Scientist: The target is elongation factor 1-beta from a Euryarchaeota archaeon, and the binder is a nanobody, numbered sequentially along its chain.

Target: MGKVAVSFRIMPEDVEVDLGAVQRLIRESLGGKVKKLEVKPIAFGLKAVEAIVVVDDASGEMERVEAALGQIPGVGGVEAVEVTLL

Starting nanobody: QVQLQESGGGLVQAGDSLRLSCAASGRTFSIRAMGWFRQAPGKEREFVAGISWKRGITHYADFVKGRFTISRDNVKNTVYLQMNSLKPEDTAVYYCAALVQEIIGGLKRMYFYWGQGTQVTVSS

Backbone model:
């Protein structure tokens, strides 16, 4: 089975969350699977991390990555917003 | 799970003030932020002001320029938008919004909930 690139939107729990720390923890947790990290404004004074992560299409890895991202301190919500076959 | 009810809209003249209210009900303990968006005819909905629920930190769109003030009443689960020095270009439907965290199957999700909107019309 092939690999996919998943774009995750990672929302902080509150405006006070250090998104620099969140980005560092994402890189530490996912390593070379992370292809891009970017901070974008969303609303209410909040910003989100957009992460592009490469995972195996059929292994349940996408779901495990989504769950792992949600366990990072300061993360309030995780959503896969796009999936692209590679 | 969260219902939002706006009030306070109406017809006013340029230079006037108006105060909007939005009461939240339902599972309000899950609210993380509340605020206001607006949509003028033929335009996209745009952010106006927001307030974080726990710490009360406020944020404003650039076009506000100190004319609008967002505040909250934690006991009533209500946010207010005080709009001063109103201009005709402020004419729009104003929507209350809430950012709500839910945990579904062990996964954290953040959702926007919207009110039905209240019309503000500013005549010259």
């Amino acid at each position: 089975m092939g690999k996919v690139a998943v774009s995750f939107r990672i929302m902080p729990e509150d405006v006070e969350v250090d998104l620099g720390a969140v980005q560092r923890l994402i890189r530490e947790s996912l390593g070379g699977k992370v292809k891009k990290l970017e901070v974008k404004p969303i609303a209410f004074g909040l910003k989100a991390v957009e992460a592009i992560v490469v995972v195996d299409d059929a292994s349940g890895e996408m779901e495990r990555v989504e769950a792992a991202l949600g366990q990072i301190p300061g993360v309030g919500g995780v959503e896969a917003v796009e999936v692209t076959l590679l | 799970q969260v219902q939002l009810q706006e009030s306070g809209g109406g017809l006013v003249q340029a230079g006037d003030s108006l105060r909007l209210s939005c009461a939240a009900s339902g599972r309000t303990f899950s609210i993380r932020a509340m605020g206001w968006f607006r949509q003028a005819p033929g335009k996209e909905r745009e952010f106006v002001a927001g307030i974080s629920w726990k710490r009360g930190i406020t944020h404003y769109a650039d076009f506000v320029k100190g004319r609008f003030t967002i505040s909250r009443d934690n006991v009533k689960n209500t946010v207010y938008l005080q709009m001063n020095s109103l201009k005709p270009e402020d004419t729009a439907v104003y929507y209350c919004a809430a950012l709500v965290q839910e945990i579904i199957g062990g996964l954290k999700r953040m959702y926007f909930y919207w009110g039905q909107g209240t019309q503000v019309t500013v005549s010259s």

Where is the site?

Colleague: It spans the target's Met11 to Glu16, Ile42 to Leu46, a helix bearing Glu66, and Val75 to Val78. All structures and binding outcomes here are predictions from modeled complexes, not measurements.

Scientist: What do p.Ala97Phe, p.Ala98Ile and p.Lys108Ser do in the nanobody's CDR3?

Colleague: This variant is predicted to be very harmful. It has no reliable pose, so the cause is uncertain. The larger side chains may crowd target Phe44, while serine probably cannot reproduce lysine's hydrogen bonds to the target backbone at Gly70 and Val75.

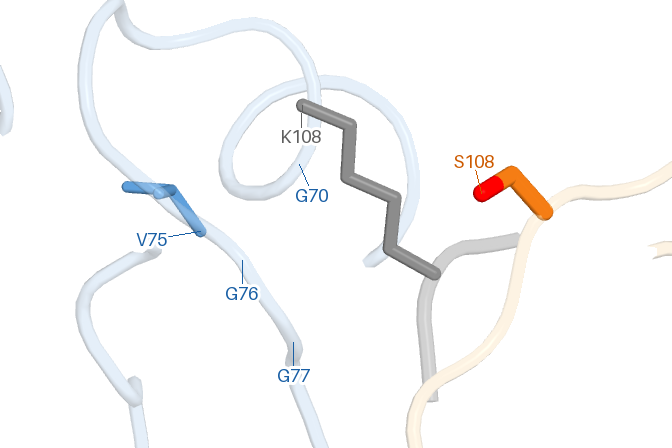
Position 108 in p.Lys108Ser, overlaid on the earlier pose near target Gly70, Val75 and Gly76, with the old side chain gray, the new orange and target residues blue. In every panel, a dashed line is a polar contact in that particular model; the discussion ignores those that don't recur across predictions.

Scientist: How about p.Ile57Val in CDR2, with p.Leu99Gln and p.Leu107Tyr in CDR3?

Colleague: That is a poorer predicted binder. Positions 57 and 107 keep their partners, but Gln99 touches only target Phe44, where leucine also reached Met11. A polar amide may suit that greasy patch badly, though the substitutions aren't separated.

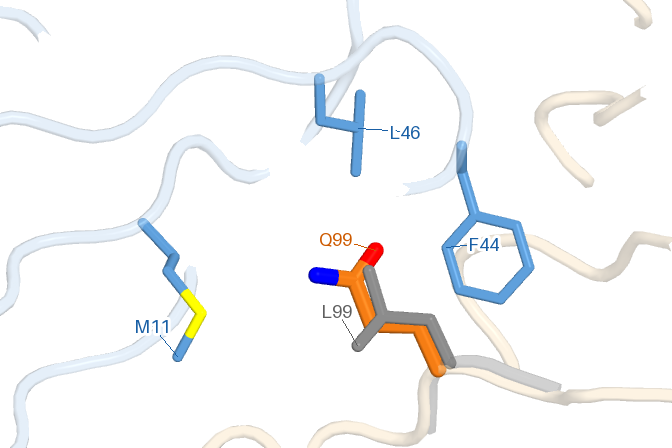
The p.Leu99Gln substitution beside target Met11, Phe44 and Leu46.

Scientist: And p.Leu107Arg alone?

Colleague: It is predicted to be harmless, without benefit. Leucine lies against target Glu66 and Ala67; arginine forms a salt bridge with Glu66 but leaves Ala67, and binder Lys108 loses its packing against target Gly70. These effects may cancel. The starting sequence remains the working design.

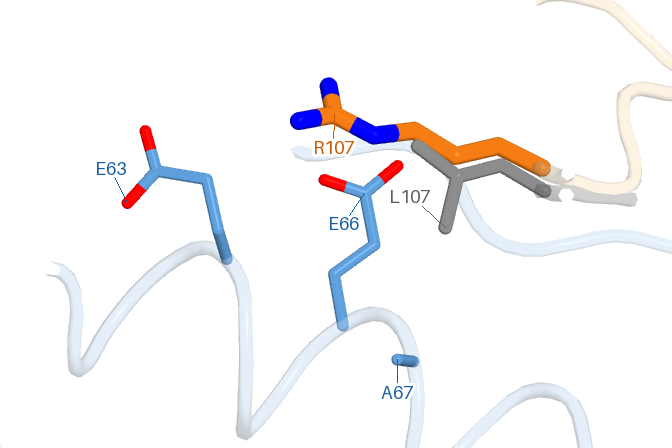
The p.Leu107Arg substitution near target Glu63, Glu66 and Ala67.

Scientist: What about p.Ala97Phe, p.Met110Thr and p.Phe112Trp, all in CDR3?

Colleague: Expect a much weaker binder, with no dependable pose. Positions 97 and 112 originally flank target Phe44, so enlarging both may crowd it. Threonine may also be too short to replace methionine against target Met11 and Gly76.

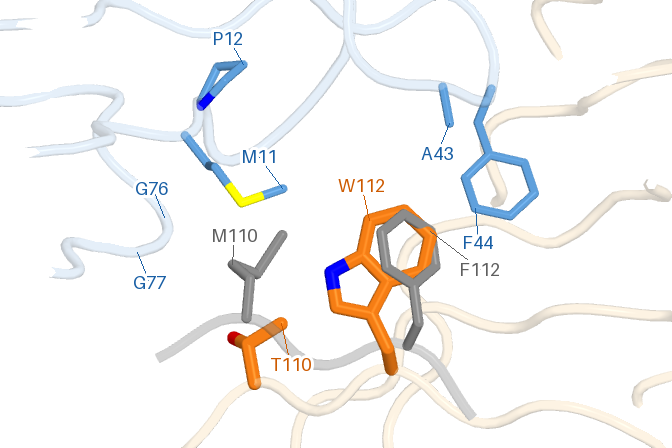
The p.Met110Thr and p.Phe112Trp substitutions, overlaid on the earlier pose near target Met11, Ala43, Phe44 and Gly76.

Scientist: What does p.Gln101Asn do in that loop?

Colleague: It is predicted to be harmful. Glutamine hydrogen-bonds to the backbone of target Gly76. Asparagine keeps the amide but is one carbon shorter and may not reach, although the model cannot place this variant reliably.

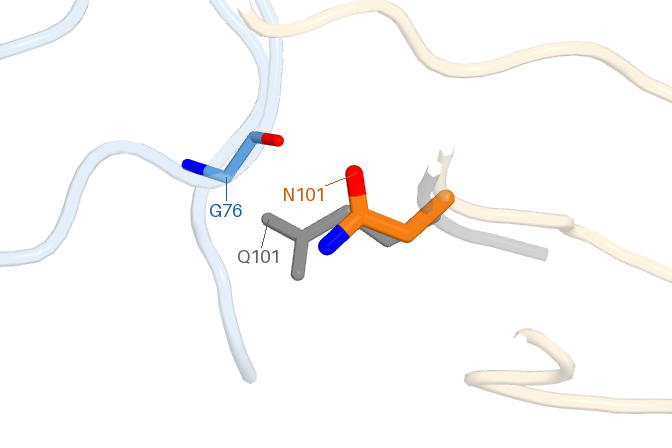
The p.Gln101Asn substitution and target Gly76.

Scientist: Take p.Gly35Asp in CDR1, with p.Leu99Ile and p.Arg109Tyr.

Colleague: Together they give a far poorer predicted binder, and the pose is unresolved. Arg109 had a salt bridge with target Glu66, which tyrosine cannot make, and a hydrogen bond to the target's Val78 backbone. Asp35 might also bury a charge near target Phe44. No single substitution can be blamed.

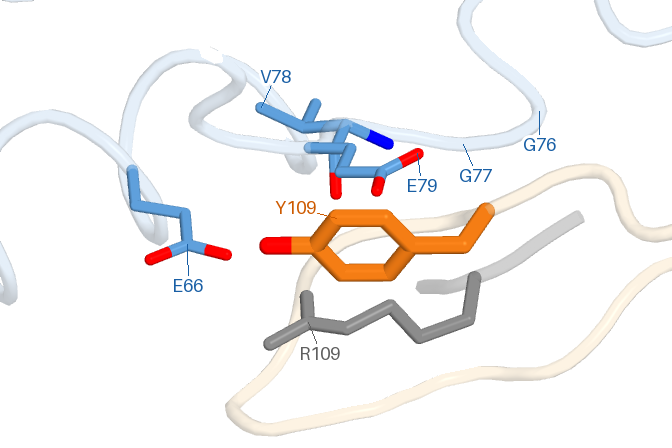
The p.Arg109Tyr substitution, overlaid on the earlier pose near target Glu66 and Val78.

Scientist: How do p.Ala97Gly, p.Leu107Val and p.Met110Tyr fare?

Colleague: The combination is predicted to be very harmful, with no trustworthy pose. Glycine removes the methyl touching target Phe44, and valine shortens the reach toward the target helix. A rigid tyrosine may fit less well than flexible methionine between target Met11 and Gly76.

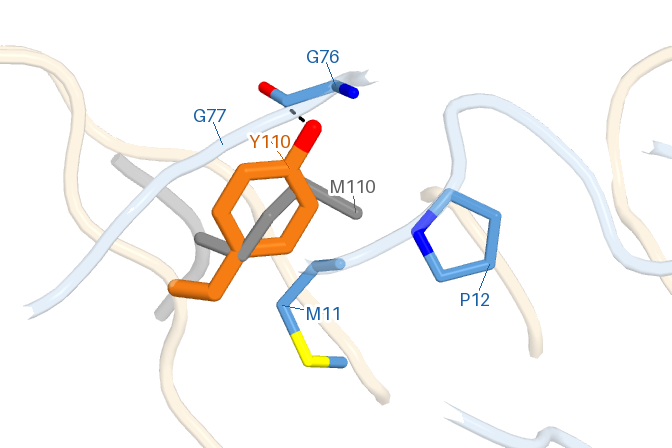
The p.Met110Tyr substitution near target Met11, Pro12, Gly76 and Gly77.

Scientist: And p.Gln101Leu?

Colleague: A much weaker binder is expected, again of uncertain pose. Leucine's side chain cannot hydrogen-bond to target Gly76. Taken with asparagine, this suggests the position needs both polarity and length.

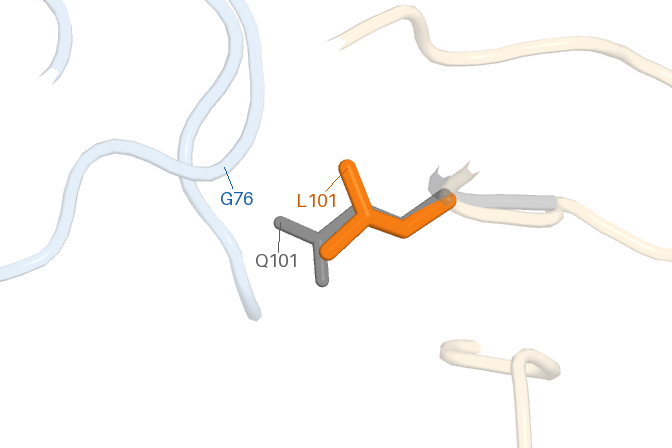
The p.Gln101Leu substitution and target Gly76.

Scientist: What about p.Ala33Asn in CDR1, with p.Val100Ala and p.Phe112Tyr?

Colleague: They are predicted to be harmless but no help, so the working design stands. Asn33 still touches target Phe44, and Tyr112 keeps target Ala43 and Phe44, as a similar ring might. Position 100 has no consistent partner either way.

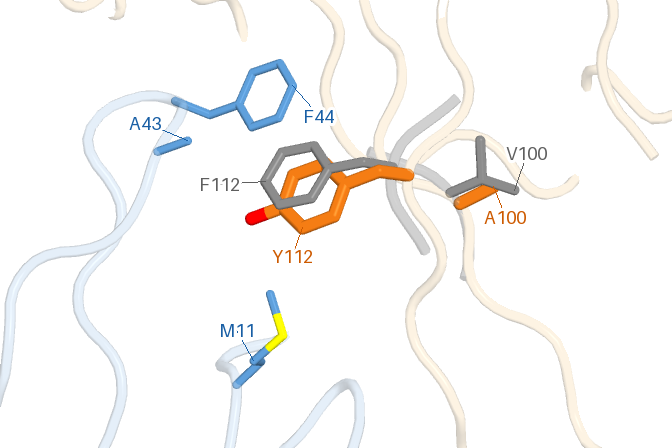
The p.Phe112Tyr and p.Val100Ala substitutions, with target Met11, Ala43 and Phe44.

Scientist: What happens with p.Ala33Phe?

Colleague: It is predicted to be helpful and becomes the working design. Alanine met only target Phe44, whereas the ring also reaches Asp14, Val15 and Leu46. It seems to fill space between two stretches of the target, outweighing some packing lost at binder Ala97 and Phe112.

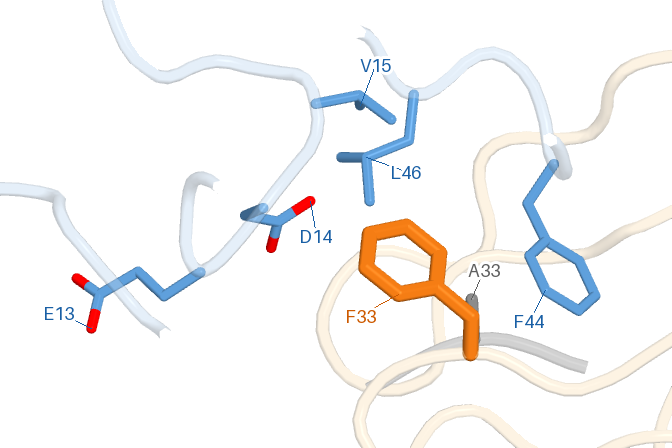
The p.Ala33Phe substitution among target Asp14, Val15, Phe44 and Leu46.

Scientist: Then p.Phe33Glu?

Colleague: That makes a poorer predicted binder. Glutamate only grazes the residues the ring pressed against. A negative charge probably suits neither the hydrophobic side chains there nor the target's acidic Asp14.

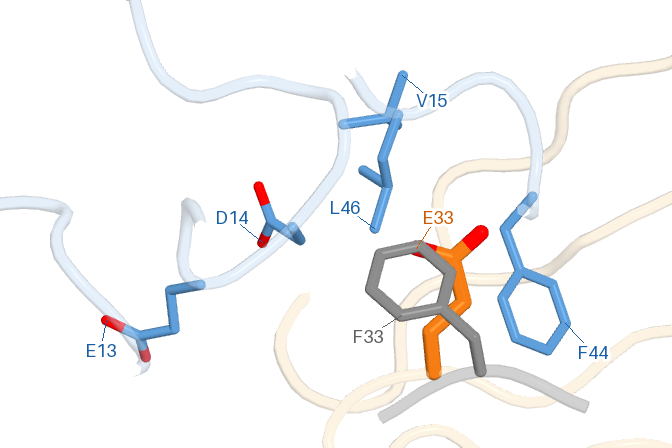
The p.Phe33Glu substitution among target Asp14, Val15, Phe44 and Leu46.

Scientist: And p.Ala97Val?

Colleague: Predicted binding is about unchanged, so alanine stays. Valine meets target Phe44 more fully, but the binder's framework Phe37 loses contact with that ring, apparently trading one contact for another.

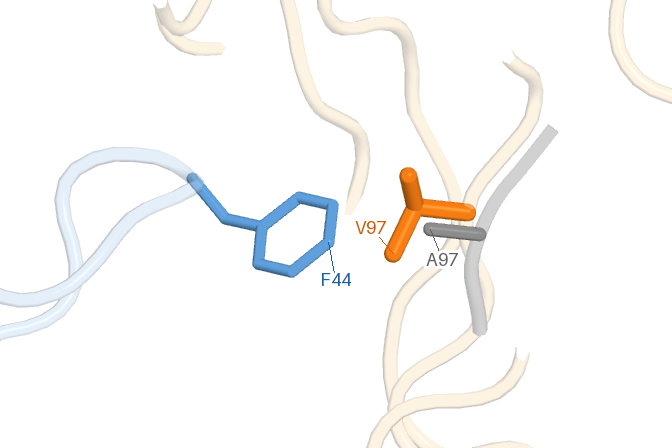
The p.Ala97Val substitution beside target Phe44.

Scientist: What does p.His59Tyr do in CDR2?

Colleague: This variant is expected to be a stronger binder, and it is carried forward. Histidine rested against target Phe44 and Gly45. Tyrosine contacts Val15, Gly45 and Leu46 and hydrogen-bonds to the Phe44 backbone, plausibly thanks to its longer, hydroxyl-tipped ring. Binder Ser52 also gains a hydrogen bond to target Asp14.

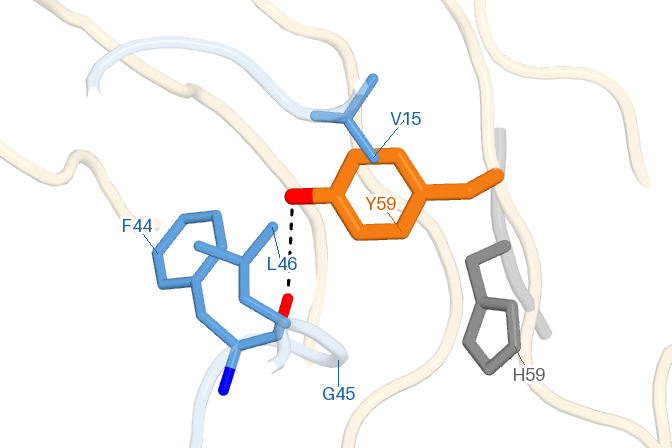
The p.His59Tyr substitution near target Val15, Phe44, Gly45 and Leu46.

Scientist: How about p.Arg55Ser in CDR2, with p.Leu99Ile and p.Phe112Tyr?

Colleague: The set is predicted to be helpful and joins the working design. Position 55 exchanges a salt bridge with target Glu16 for hydrogen bonds to Asp14, and binder Ser52 now bonds to the target's Val15 backbone. Ile99 keeps target Met11 and Phe44, while Tyr112 keeps Phe44 but leaves Ala43. A closer CDR2 fit could explain the gain, but no variant isolates it.

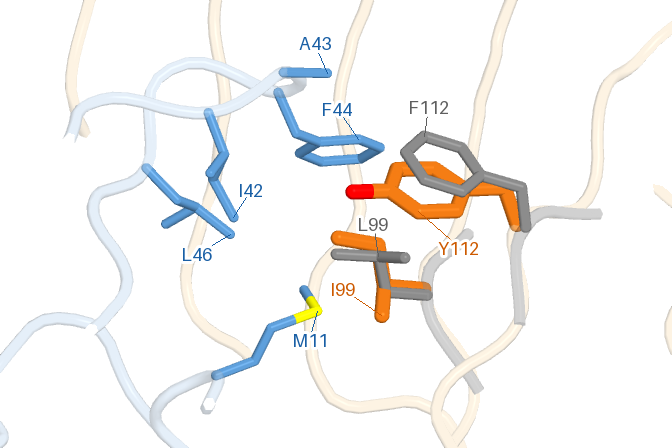
The p.Leu99Ile and p.Phe112Tyr substitutions near target Met11, Ala43 and Phe44.

Scientist: And p.Ser52Val, also in CDR2?

Colleague: The result is a far poorer predicted binder. Valine lacks the hydroxyl for bonding to target Val15 and only brushes it and Asp14. Binder Phe33 also loses target Glu13, Asp14 and Val15, suggesting that the small serine helps seat that whole loop.

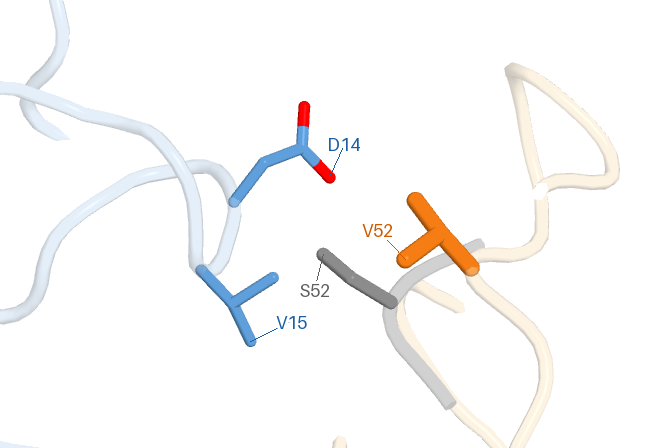
The p.Ser52Val substitution beside target Asp14 and Val15.

Scientist: What about p.Phe33Val, p.Ser52Leu and p.Ala97His?

Colleague: They are predicted to be very harmful together. Val33 retains only target Phe44, and Leu52 touches target Val15 without the hydrogen bond. His97 finds no lasting partner, and binder Ile99 loses target Phe44. Each change could contribute.

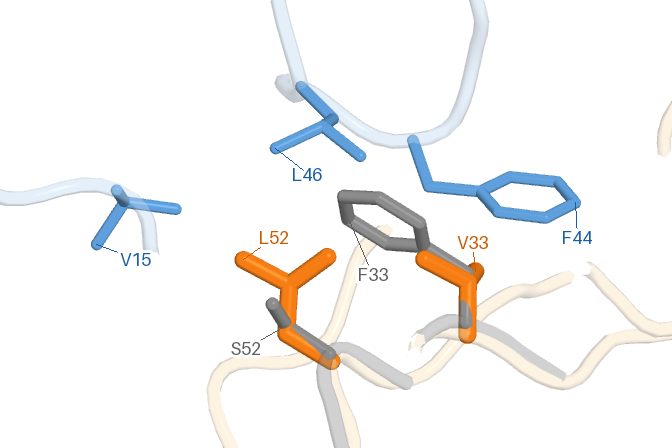
The p.Phe33Val and p.Ser52Leu substitutions near target Val15, Phe44 and Leu46, with the old binder overlaid on the new pose.

Scientist: And p.Ser55Ile?

Colleague: It is expected to be a weaker binder. Isoleucine touches target Asp14 and Glu16 but loses the hydrogen bonds to Asp14, and binder Ser52 and Tyr59 lose theirs to the target backbone. A branched hydrophobic group seems ill suited to this acidic loop.

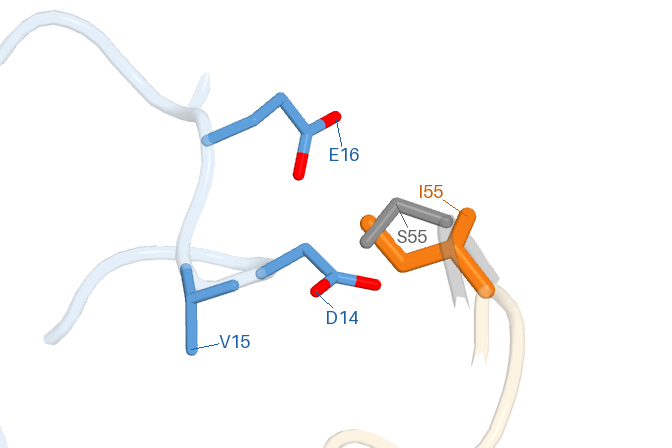
The p.Ser55Ile substitution beside target Asp14, Val15 and Glu16.

Scientist: Which design is best overall?

Colleague: The one carrying p.Ala33Phe, p.Arg55Ser, p.His59Tyr, p.Leu99Ile and p.Phe112Tyr. It is a far better predicted binder than the start, with a confidently modeled interface.

Its sequence: QVQLQESGGGLVQAGDSLRLSCAASGRTFSIRFMGWFRQAPGKEREFVAGISWKSGITYYADFVKGRFTISRDNVKNTVYLQMNSLKPEDTAVYYCAAIVQEIIGGLKRMYYYWGQGTQVTVSS

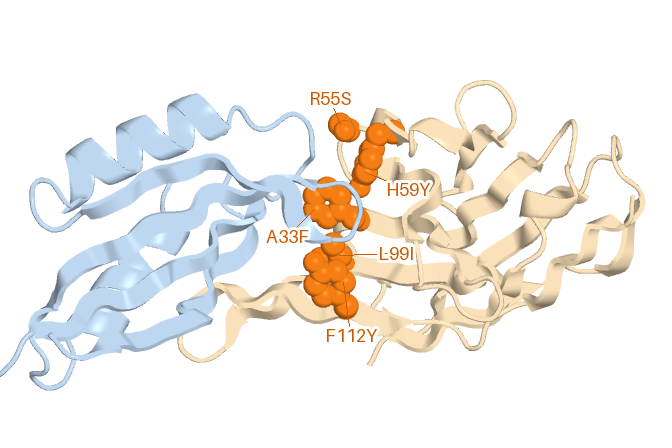
The final complex, with the target pale blue, the binder pale orange and side chains differing from the start as orange spheres.

Scientist: So what does this target want from a binder?

Colleague: The predictions favor a hydrophobic cradle for target Phe44, formed by binder Phe33, Phe37, Phe47, Ala97, Ile99 and Tyr112. An aromatic ring at 33 also reaches the target's acidic loop, and tyrosine at 59 adds a backbone hydrogen bond. Facing target Asp14 and Val15, they favor small hydrogen-bonding side chains at 52 and 55.

On the other side, the favored design keeps Gln101 and Lys108 for their long polar reach to the target backbone, Arg109 for target Glu66, and Met110 against target Met11. The last three changed only in combinations, so their individual importance is less certain. Position 107 tolerates leucine or arginine.

The predictions disfavor an acid at 33, hydrophobic replacements at 52 and 55, and a shorter or nonpolar side chain at 101. Bulky rings at 97 also look risky, though they never appear alone.